Student: The target is a bacterial DUF3574 domain-containing protein, possibly just one domain of it, and the binder is a nanobody.

Target sequence: MATRPNAIKATLFFPLFDNDGNPFDQETWRWWQREMKRLDVDFSELGLAGGAWRGQKDRCRWIMTVIREEKLTEIREFLREARTRFGQTVMYLDYHPVFLDLVK

Starting nanobody: QVQLQESGGGLVQPGGSLRLSCAASGDISSIDAMGWYRQSPGKQRELVATIYGEDLALHVYSVKGRFTISRENAKNAWYLQMNSLKPEDTGVYYCHANLYTGGDSWGQGTQVTVSS

Computed backbone of the complex, before any changes:
């Protein structure tokens, strides 16, 4: 049994619409798709999330992954670029350490 | 505009398999993502899996390893292969297209019943 955490569980949100309520163009989503594949981690989608983030109601793609800690740097770099591509002030990332056990 | 038609539902025993199909017509190039959703009696429609573009497939945890979303590039068709079916997978399954234009489209639904 691990005596300390050996993985990170991370949650990401990606907006479907910009701050003016317009959809993002195809080039933005093609970039997103390519980056999601490049990161080469096992992402799960939890559905679409709604809420009043920053005082606006948004629909977001709700993404989760369980990764090794060193991948977190790549995730942050991806989100830093995503911030620019999605025209956002910030991009959402929360994470916490976990004990990952792949039971056979 | 995009029109969607599901097929492949039915009655199957626990542990069995089904393959759902979604045929799309209309402005296919406007499709950003295709998804499968399901609705069990008395519950809200919930996401099962999404495929973005040609091959970026994401699944919800409850179906990982059992269900696989895929795309037939030549046919404007999307599939949900469902293996190791359980009674809790029972419901109406809907194909959904999210469009770059900001709109979406739903199929009519196909019933999947997993019962011994």
């Amino acid at each position: 049994m691990a005596t300390r955490p050996n993985a990170i569980k991370a949650t990401l949100f990606f907006p479907l619409f910009d701050n003016d309520g317009n959809p993002f163009d195809q080039e933005t989503w093609r970039w997103w798709q390519r980056e999601m594949k490049r990161l080469d981690v096992d992402f799960s989608e939890l559905g679409l999330a709604g809420g009043a983030w920053r005082g606006q109601k948004d629909r977001c793609r709700w993404i989760m992954t369980v990764i090794r800690e060193e991948k977190l740097t790549e995730i942050r770099e991806f989100l830093r670029e995503a911030r620019t591509r999605f025209g956002q002030t910030v991009m959402y990332l929360d994470y916490h350490p976990v004990f990952l056990d792949l039971v056979k | 505009q995009v029109q969607l038609q599901e097929s492949g539902g039915g009655l199957v025993q626990p542990g069995g398999s089904l393959r759902l199909s979604c045929a799309a017509s209309g402005d296919i190039s406007s499709i950003d993502a295709m998804g499968w959703y399901r609705q069990s009696p008395g519950k809200q429609r919930e996401l099962v899996a999404t495929i973005y573009g040609e091959d970026l497939a994401l699944h919800v945890y409850s179906v990982k390893g059992r269900f696989t979303i895929s795309r037939e590039n030549a046919k404007n068709a999307w599939y949900l292969q469902m293996n190791s079916l359980k009674p809790e997978d029972t419901g109406v399954y809907y194909c959904h297209a999210n469009l770059y234009t900001g709109g979406d489209s739903w199929g009519q639904g196909t019933q999947v019943t997993v019962s011994s």

What is the site like?

Tutor: It spans a helix running through Trp29 and Lys37, strands bearing Glu45 and Arg61, and nearby loops. Numbering is sequential along each chain, with no antibody scheme. All structures and binding effects here are computed, not measured.

Student: What happens to binding when the binder carries aspartate 32 to leucine, in CDR1?

Tutor: It is predicted to improve greatly. Asp32 lies against target Trp29 and forms a salt bridge with Arg61. Leucine gives up the bridge but keeps the ring contact, which probably suits a hydrocarbon better than a charge. Binder Asn98 also gains a hydrogen bond to Arg61, and binder Asp104 a salt bridge to target Arg59. This mutant becomes the reference, the design we build on and compare against.

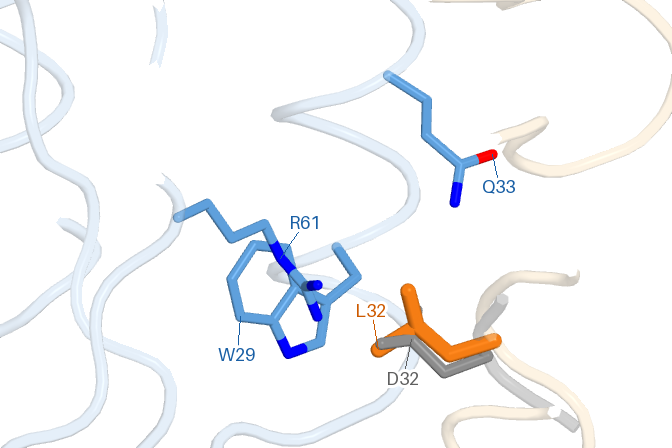
Aspartate 32 to leucine near target Trp29, Gln33 and Arg61, with the old side chain gray, the new one orange and target residues blue. Dashes in these pictures mark polar contacts in a single prediction; the text follows the consensus of the predictions, so the two can differ.

Student: Assume threonine 101 to phenylalanine were introduced in CDR3. Is binding predicted to drop?

Tutor: Yes, sharply. Thr101 only grazes target Pro23, yet the mutant has no reliable bound arrangement. The ring may be too bulky, though that faint contact cannot tell us.

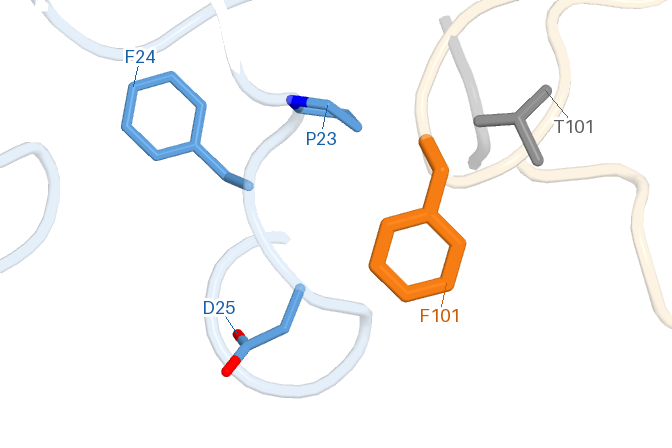
Threonine 101 to phenylalanine, overlaid on the reference pose, near target Pro23, Phe24 and Asp25.

Student: What verdict would you give threonine 50 to asparagine, in CDR2?

Tutor: Favourable; predicted binding goes up. Both residues hydrogen-bond to target Glu45, but asparagine also rests against it, and binder His59 gains a backbone-to-backbone hydrogen bond with Glu45. A closer fit along this strand seems to outweigh losing the salt bridge from binder Asp55 to target Lys37. Asn50 joins Leu32 in the reference.

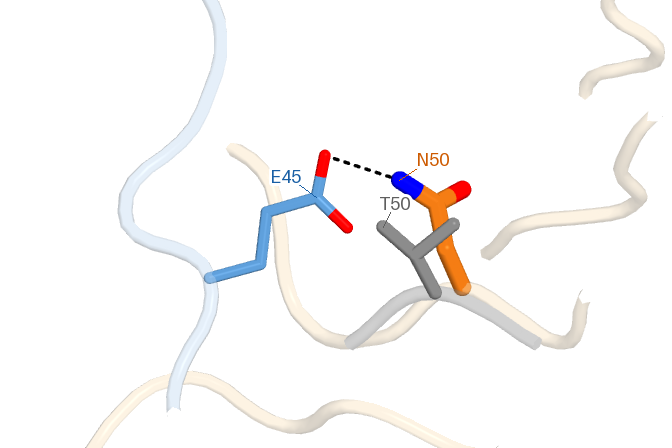
Threonine 50 to asparagine beside target Glu45.

Student: How does binding respond to serine 29 to glutamine, in CDR1?

Tutor: It probably stays level. Either side chain just brushes target Gln26, so the extra length appears to find nothing useful. The reference keeps serine.

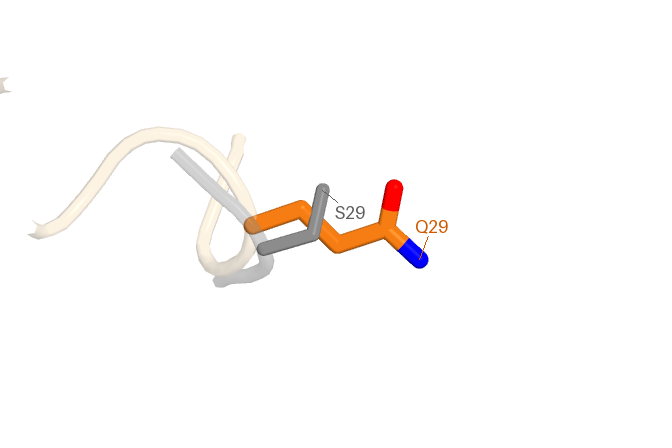
Serine 29 to glutamine, with no target residue near enough to draw.

Student: With tyrosine 100 to serine, in CDR3, is binding predicted to drop?

Tutor: Yes, it is. Tyr100 rests on target Gln26 and Trp29, while serine reaches only Gln26. Binder Ser29 and Leu32 pick up contacts with Gln26, but these apparently cannot replace an aromatic ring against the tryptophan.

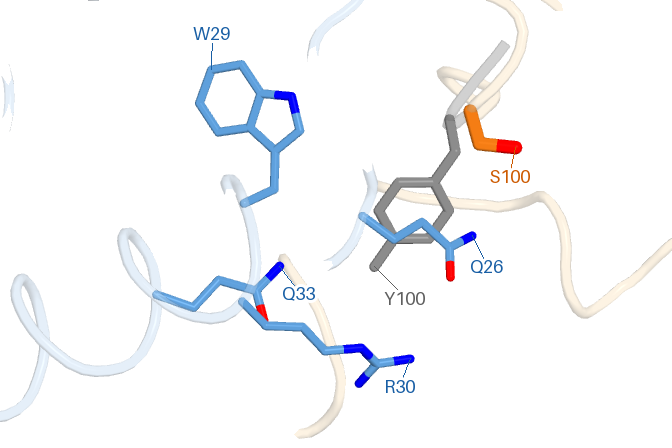
Tyrosine 100 to serine near target Gln26, Trp29, Arg30 and Gln33.

Student: What is your verdict on tyrosine 52 to methionine, in CDR2?

Tutor: Very unfavourable; predicted binding falls steeply. Tyr52 fits against target Trp32, Gln33, Glu45 and Arg61, and hydrogen-bonds to the last two. Methionine offers neither a ring nor a hydroxyl, and no convincing complex emerges.

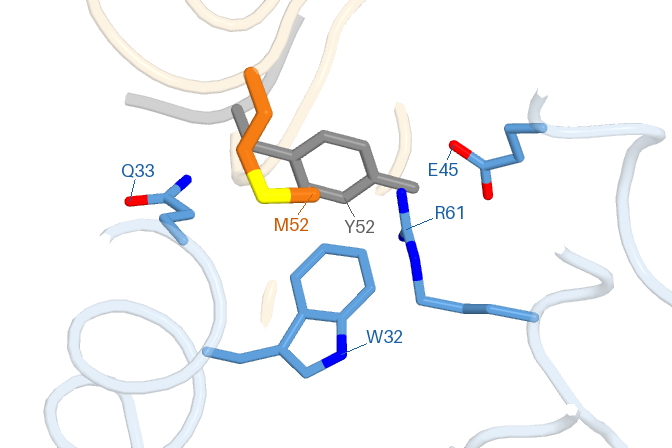
Tyrosine 52 to methionine among target Trp32, Gln33, Glu45 and Arg61.

Student: What happens with serine 29 to threonine?

Tutor: Binding is expected to stay about the same. Threonine, like serine, hardly reaches target Gln26, suggesting this position is peripheral. Ser29 stays.

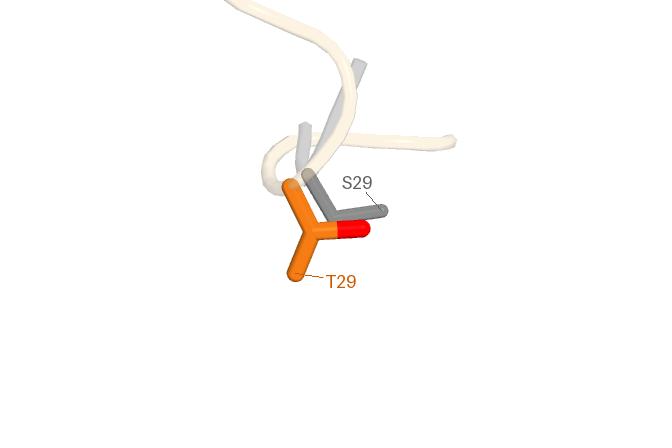
Serine 29 to threonine, with no target residue in drawing range.

Student: Assume tyrosine 52 to asparagine. Does predicted binding drop?

Tutor: Yes, a long way, and the binder's placement becomes uncertain. An amide can hydrogen-bond, but this one is probably too short to reach target Glu45 and Arg61 while covering Trp32.

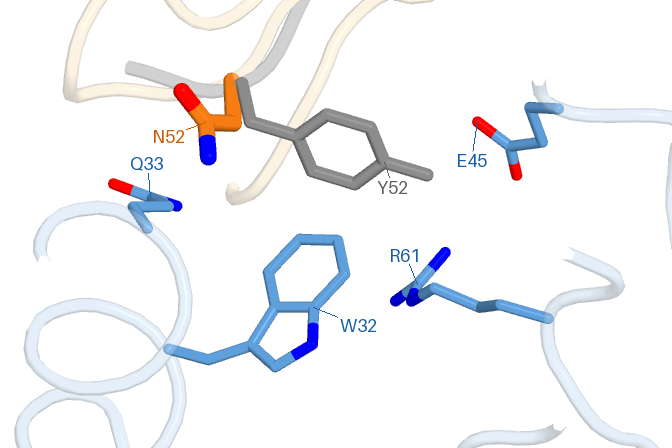
Tyrosine 52 to asparagine, overlaid on the reference pose, among target Trp32, Gln33, Glu45 and Arg61.

Student: How would you judge tyrosine 52 to glutamate?

Tutor: Strongly unfavourable in the prediction, with no dependable pose. Glutamate could in principle pair with target Arg61, but it removes the ring and would put a negative charge near Glu45.

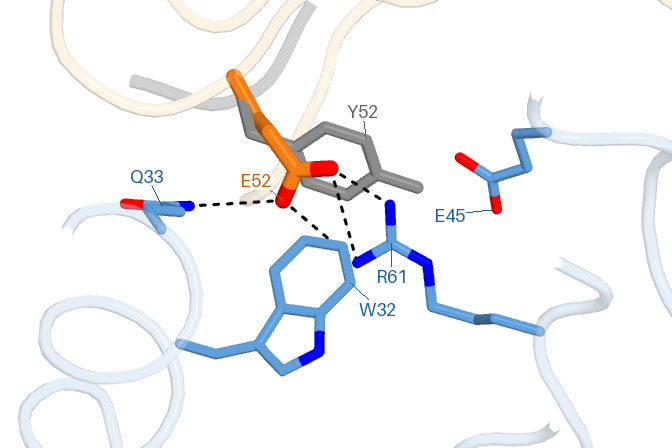
Tyrosine 52 to glutamate among target Trp32, Gln33, Glu45 and Arg61.

Student: What happens when the binder carries asparagine 98 to tryptophan, in CDR3?

Tutor: Binding probably improves. Asn98 hydrogen-bonds to target Arg61, whereas tryptophan settles against target Leu16 and Leu48. Covering these hydrophobic side chains is plausibly worth more than the lost bond. Binder Asp55 also comes to rest against target Lys37. The reference now holds Leu32, Asn50 and Trp98.

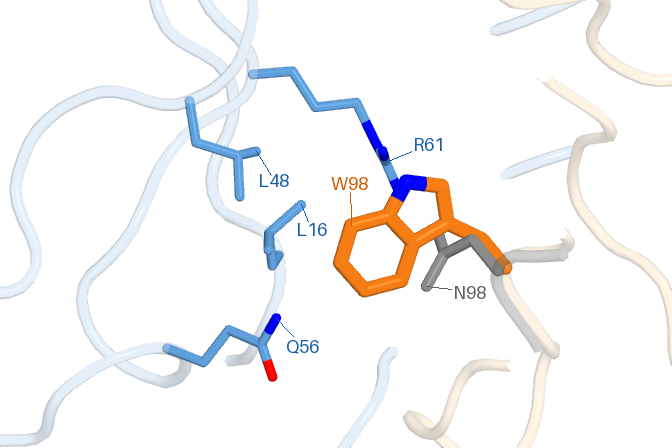
Asparagine 98 to tryptophan near target Leu16, Leu48, Gln56 and Arg61.

Student: Is binding predicted to drop with tyrosine 52 to aspartate?

Tutor: Yes, severely, and no trustworthy complex remains. Aspartate brings glutamate's charge near target Glu45 with even less reach, so it is unlikely to replace tyrosine's packing or hydrogen bonds.

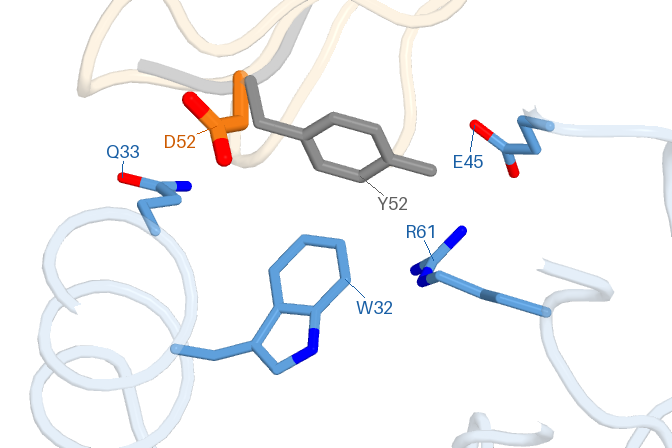
Tyrosine 52 to aspartate, overlaid on the reference pose, among target Trp32, Gln33, Glu45 and Arg61.

Student: What verdict does leucine 58 to histidine, in CDR2, receive?

Tutor: Very unfavourable; computed binding goes far down. Leu58 nestles against target Phe43 and Glu45, while the histidine mutant finds no clear pose. A rigid, polar ring may fit poorly where a hydrocarbon meets the phenylalanine.

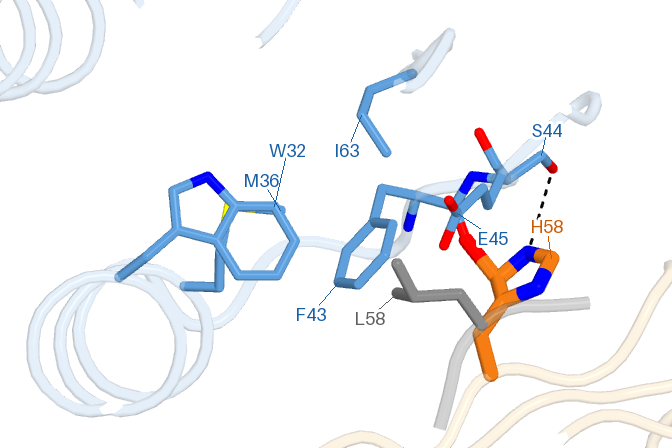
Leucine 58 to histidine near target Trp32, Met36, Phe43, Glu45 and Ile63.

Student: What does glycine 53 to threonine, in CDR2, do to binding?

Tutor: Binding probably deteriorates. Glycine only skims target Gln33, and threonine makes fuller contact. However, binder Tyr52 stops packing against target Glu45, and binder Leu56 loses target Trp32 and Lys37. The added side chain seems to nudge the loop out of place.

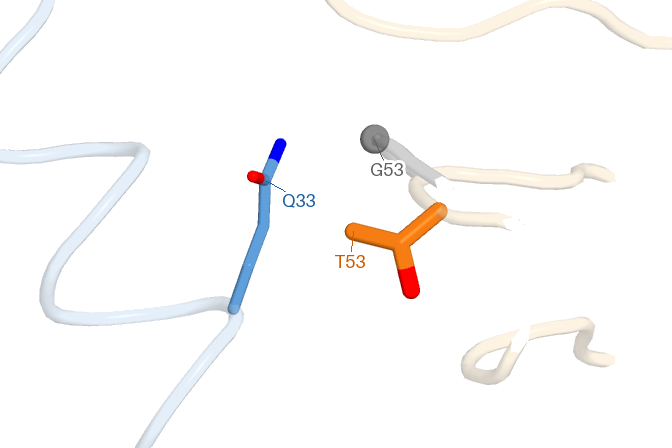
Glycine 53 to threonine beside target Gln33.

Student: Assume tyrosine 52 to serine. Is a drop predicted?

Tutor: Yes, a large one, with no settled binding position. Serine keeps a hydroxyl, but presumably cannot deliver it to target Glu45 and Arg61 or fill the space beside Trp32.

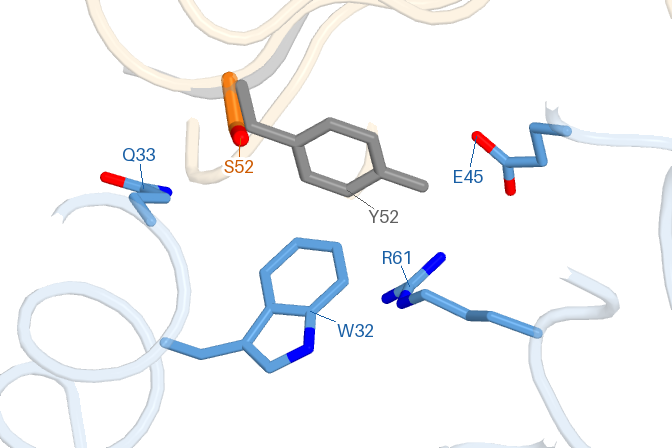
Tyrosine 52 to serine, overlaid on the reference pose, among target Trp32, Gln33, Glu45 and Arg61.

Student: How do you rate glycine 102 to valine, in CDR3?

Tutor: Unfavourable; predicted binding goes down. Glycine lightly touches target Phe17 and Pro23, and valine holds no consistent contact. The loop may need glycine's flexibility, though the contacts leave that open.

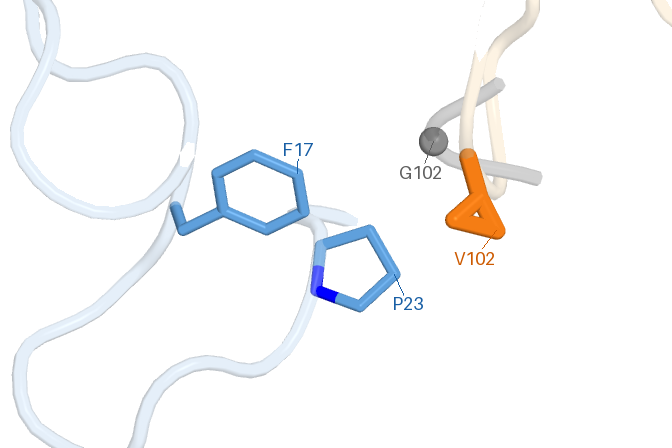
Glycine 102 to valine near target Phe17 and Pro23.

Student: And what happens with glycine 102 to tyrosine?

Tutor: Binding probably weakens. The ring does lie against target Phe17, but Tyr61 in the binder's framework loses target Ser44 and Met64. Accommodating a side chain here may shift the whole nanobody.

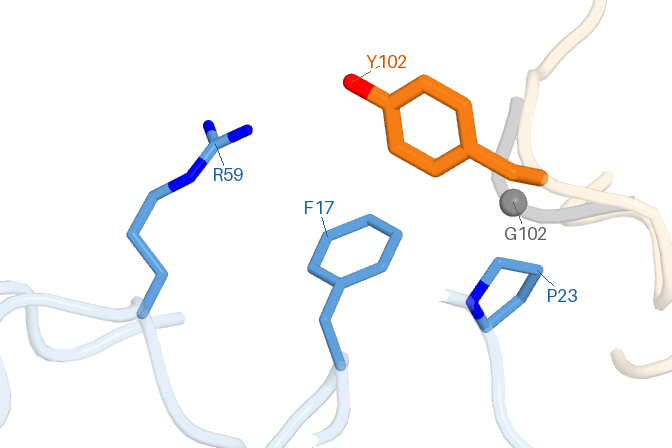
Glycine 102 to tyrosine near target Phe17, Pro23 and Arg59.

Student: If leucine 32 to arginine is introduced, is binding predicted to drop?

Tutor: Yes, greatly. Leucine's contact with target Trp29 gives way to an unresolved pose, and arginine would bring positive charge near target Arg61. Leucine outdoes both charged residues here, suggesting a hydrophobic spot.

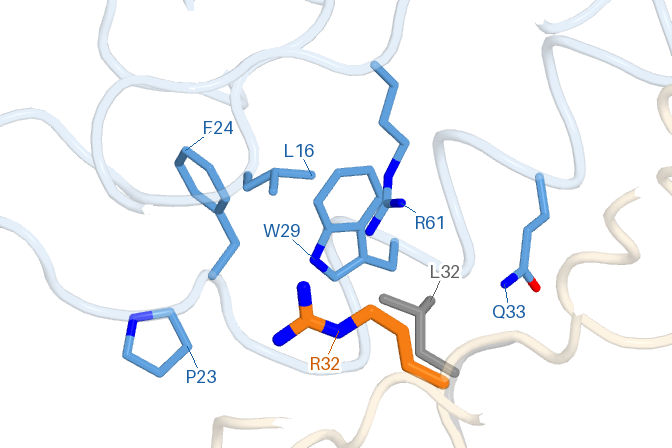
Leucine 32 to arginine, overlaid on the reference pose, near target Phe24, Trp29, Gln33 and Arg61.

Student: What verdict would you give aspartate 55 to valine, in CDR2?

Tutor: Very unfavourable; expected binding plunges, with no credible pose. Asp55 lies against target Lys37, and valine may lose a helpful charge or distort the loop. With no salt bridge there in the reference, the contacts do not explain so large a fall.

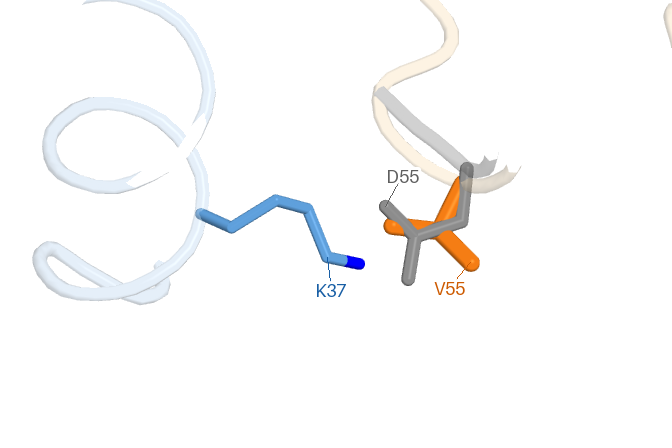
Aspartate 55 to valine, overlaid on the reference pose, beside target Lys37.

Student: Which design comes out best overall?

Tutor: The one carrying Leu32, Asn50 and Trp98. It is predicted to bind far better than the starting nanobody, with a confidently modelled interface.

Final sequence: QVQLQESGGGLVQPGGSLRLSCAASGDISSILAMGWYRQSPGKQRELVANIYGEDLALHVYSVKGRFTISRENAKNAWYLQMNSLKPEDTGVYYCHAWLYTGGDSWGQGTQVTVSS

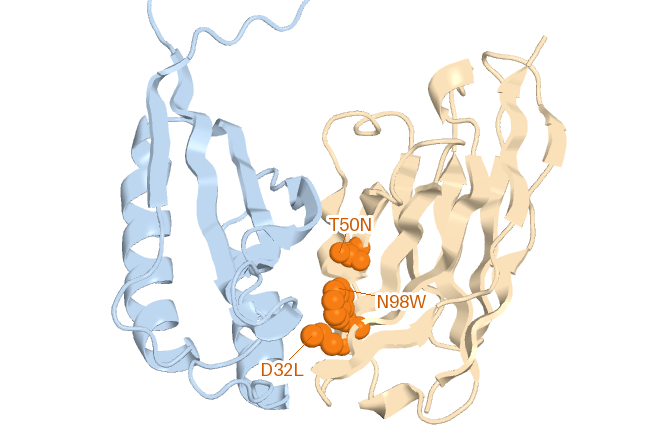
The whole final complex, with the target pale blue, the binder pale orange and side chains that differ from the start as orange spheres.

Student: So what does this target want from a binder?

Tutor: The predictions favour hydrophobic cover for its hydrophobic patches: binder Leu32 and Tyr100 on target Trp29, binder Trp98 on target Leu16 and Leu48, and binder Leu58 on target Phe43. In the middle they favour Tyr52, combining a ring with hydrogen bonds to target Glu45 and Arg61, alongside polar Asn50 at Glu45 and acidic Asp55 near Lys37.

Binder Leu47, Leu56, His59, Tyr61 and Lys64 also contribute contacts, including a salt bridge from Lys64 to target Asp42, but their preferences are untested. Position 29 accepts serine, threonine or glutamine about equally.

The predictions argue against charge at binder position 32, non-aromatic replacements for Tyr52, serine at 100, valine at 55, histidine at 58, and added bulk at Gly53, Thr101 or Gly102. They favour a new contact only when the interface as a whole still fits.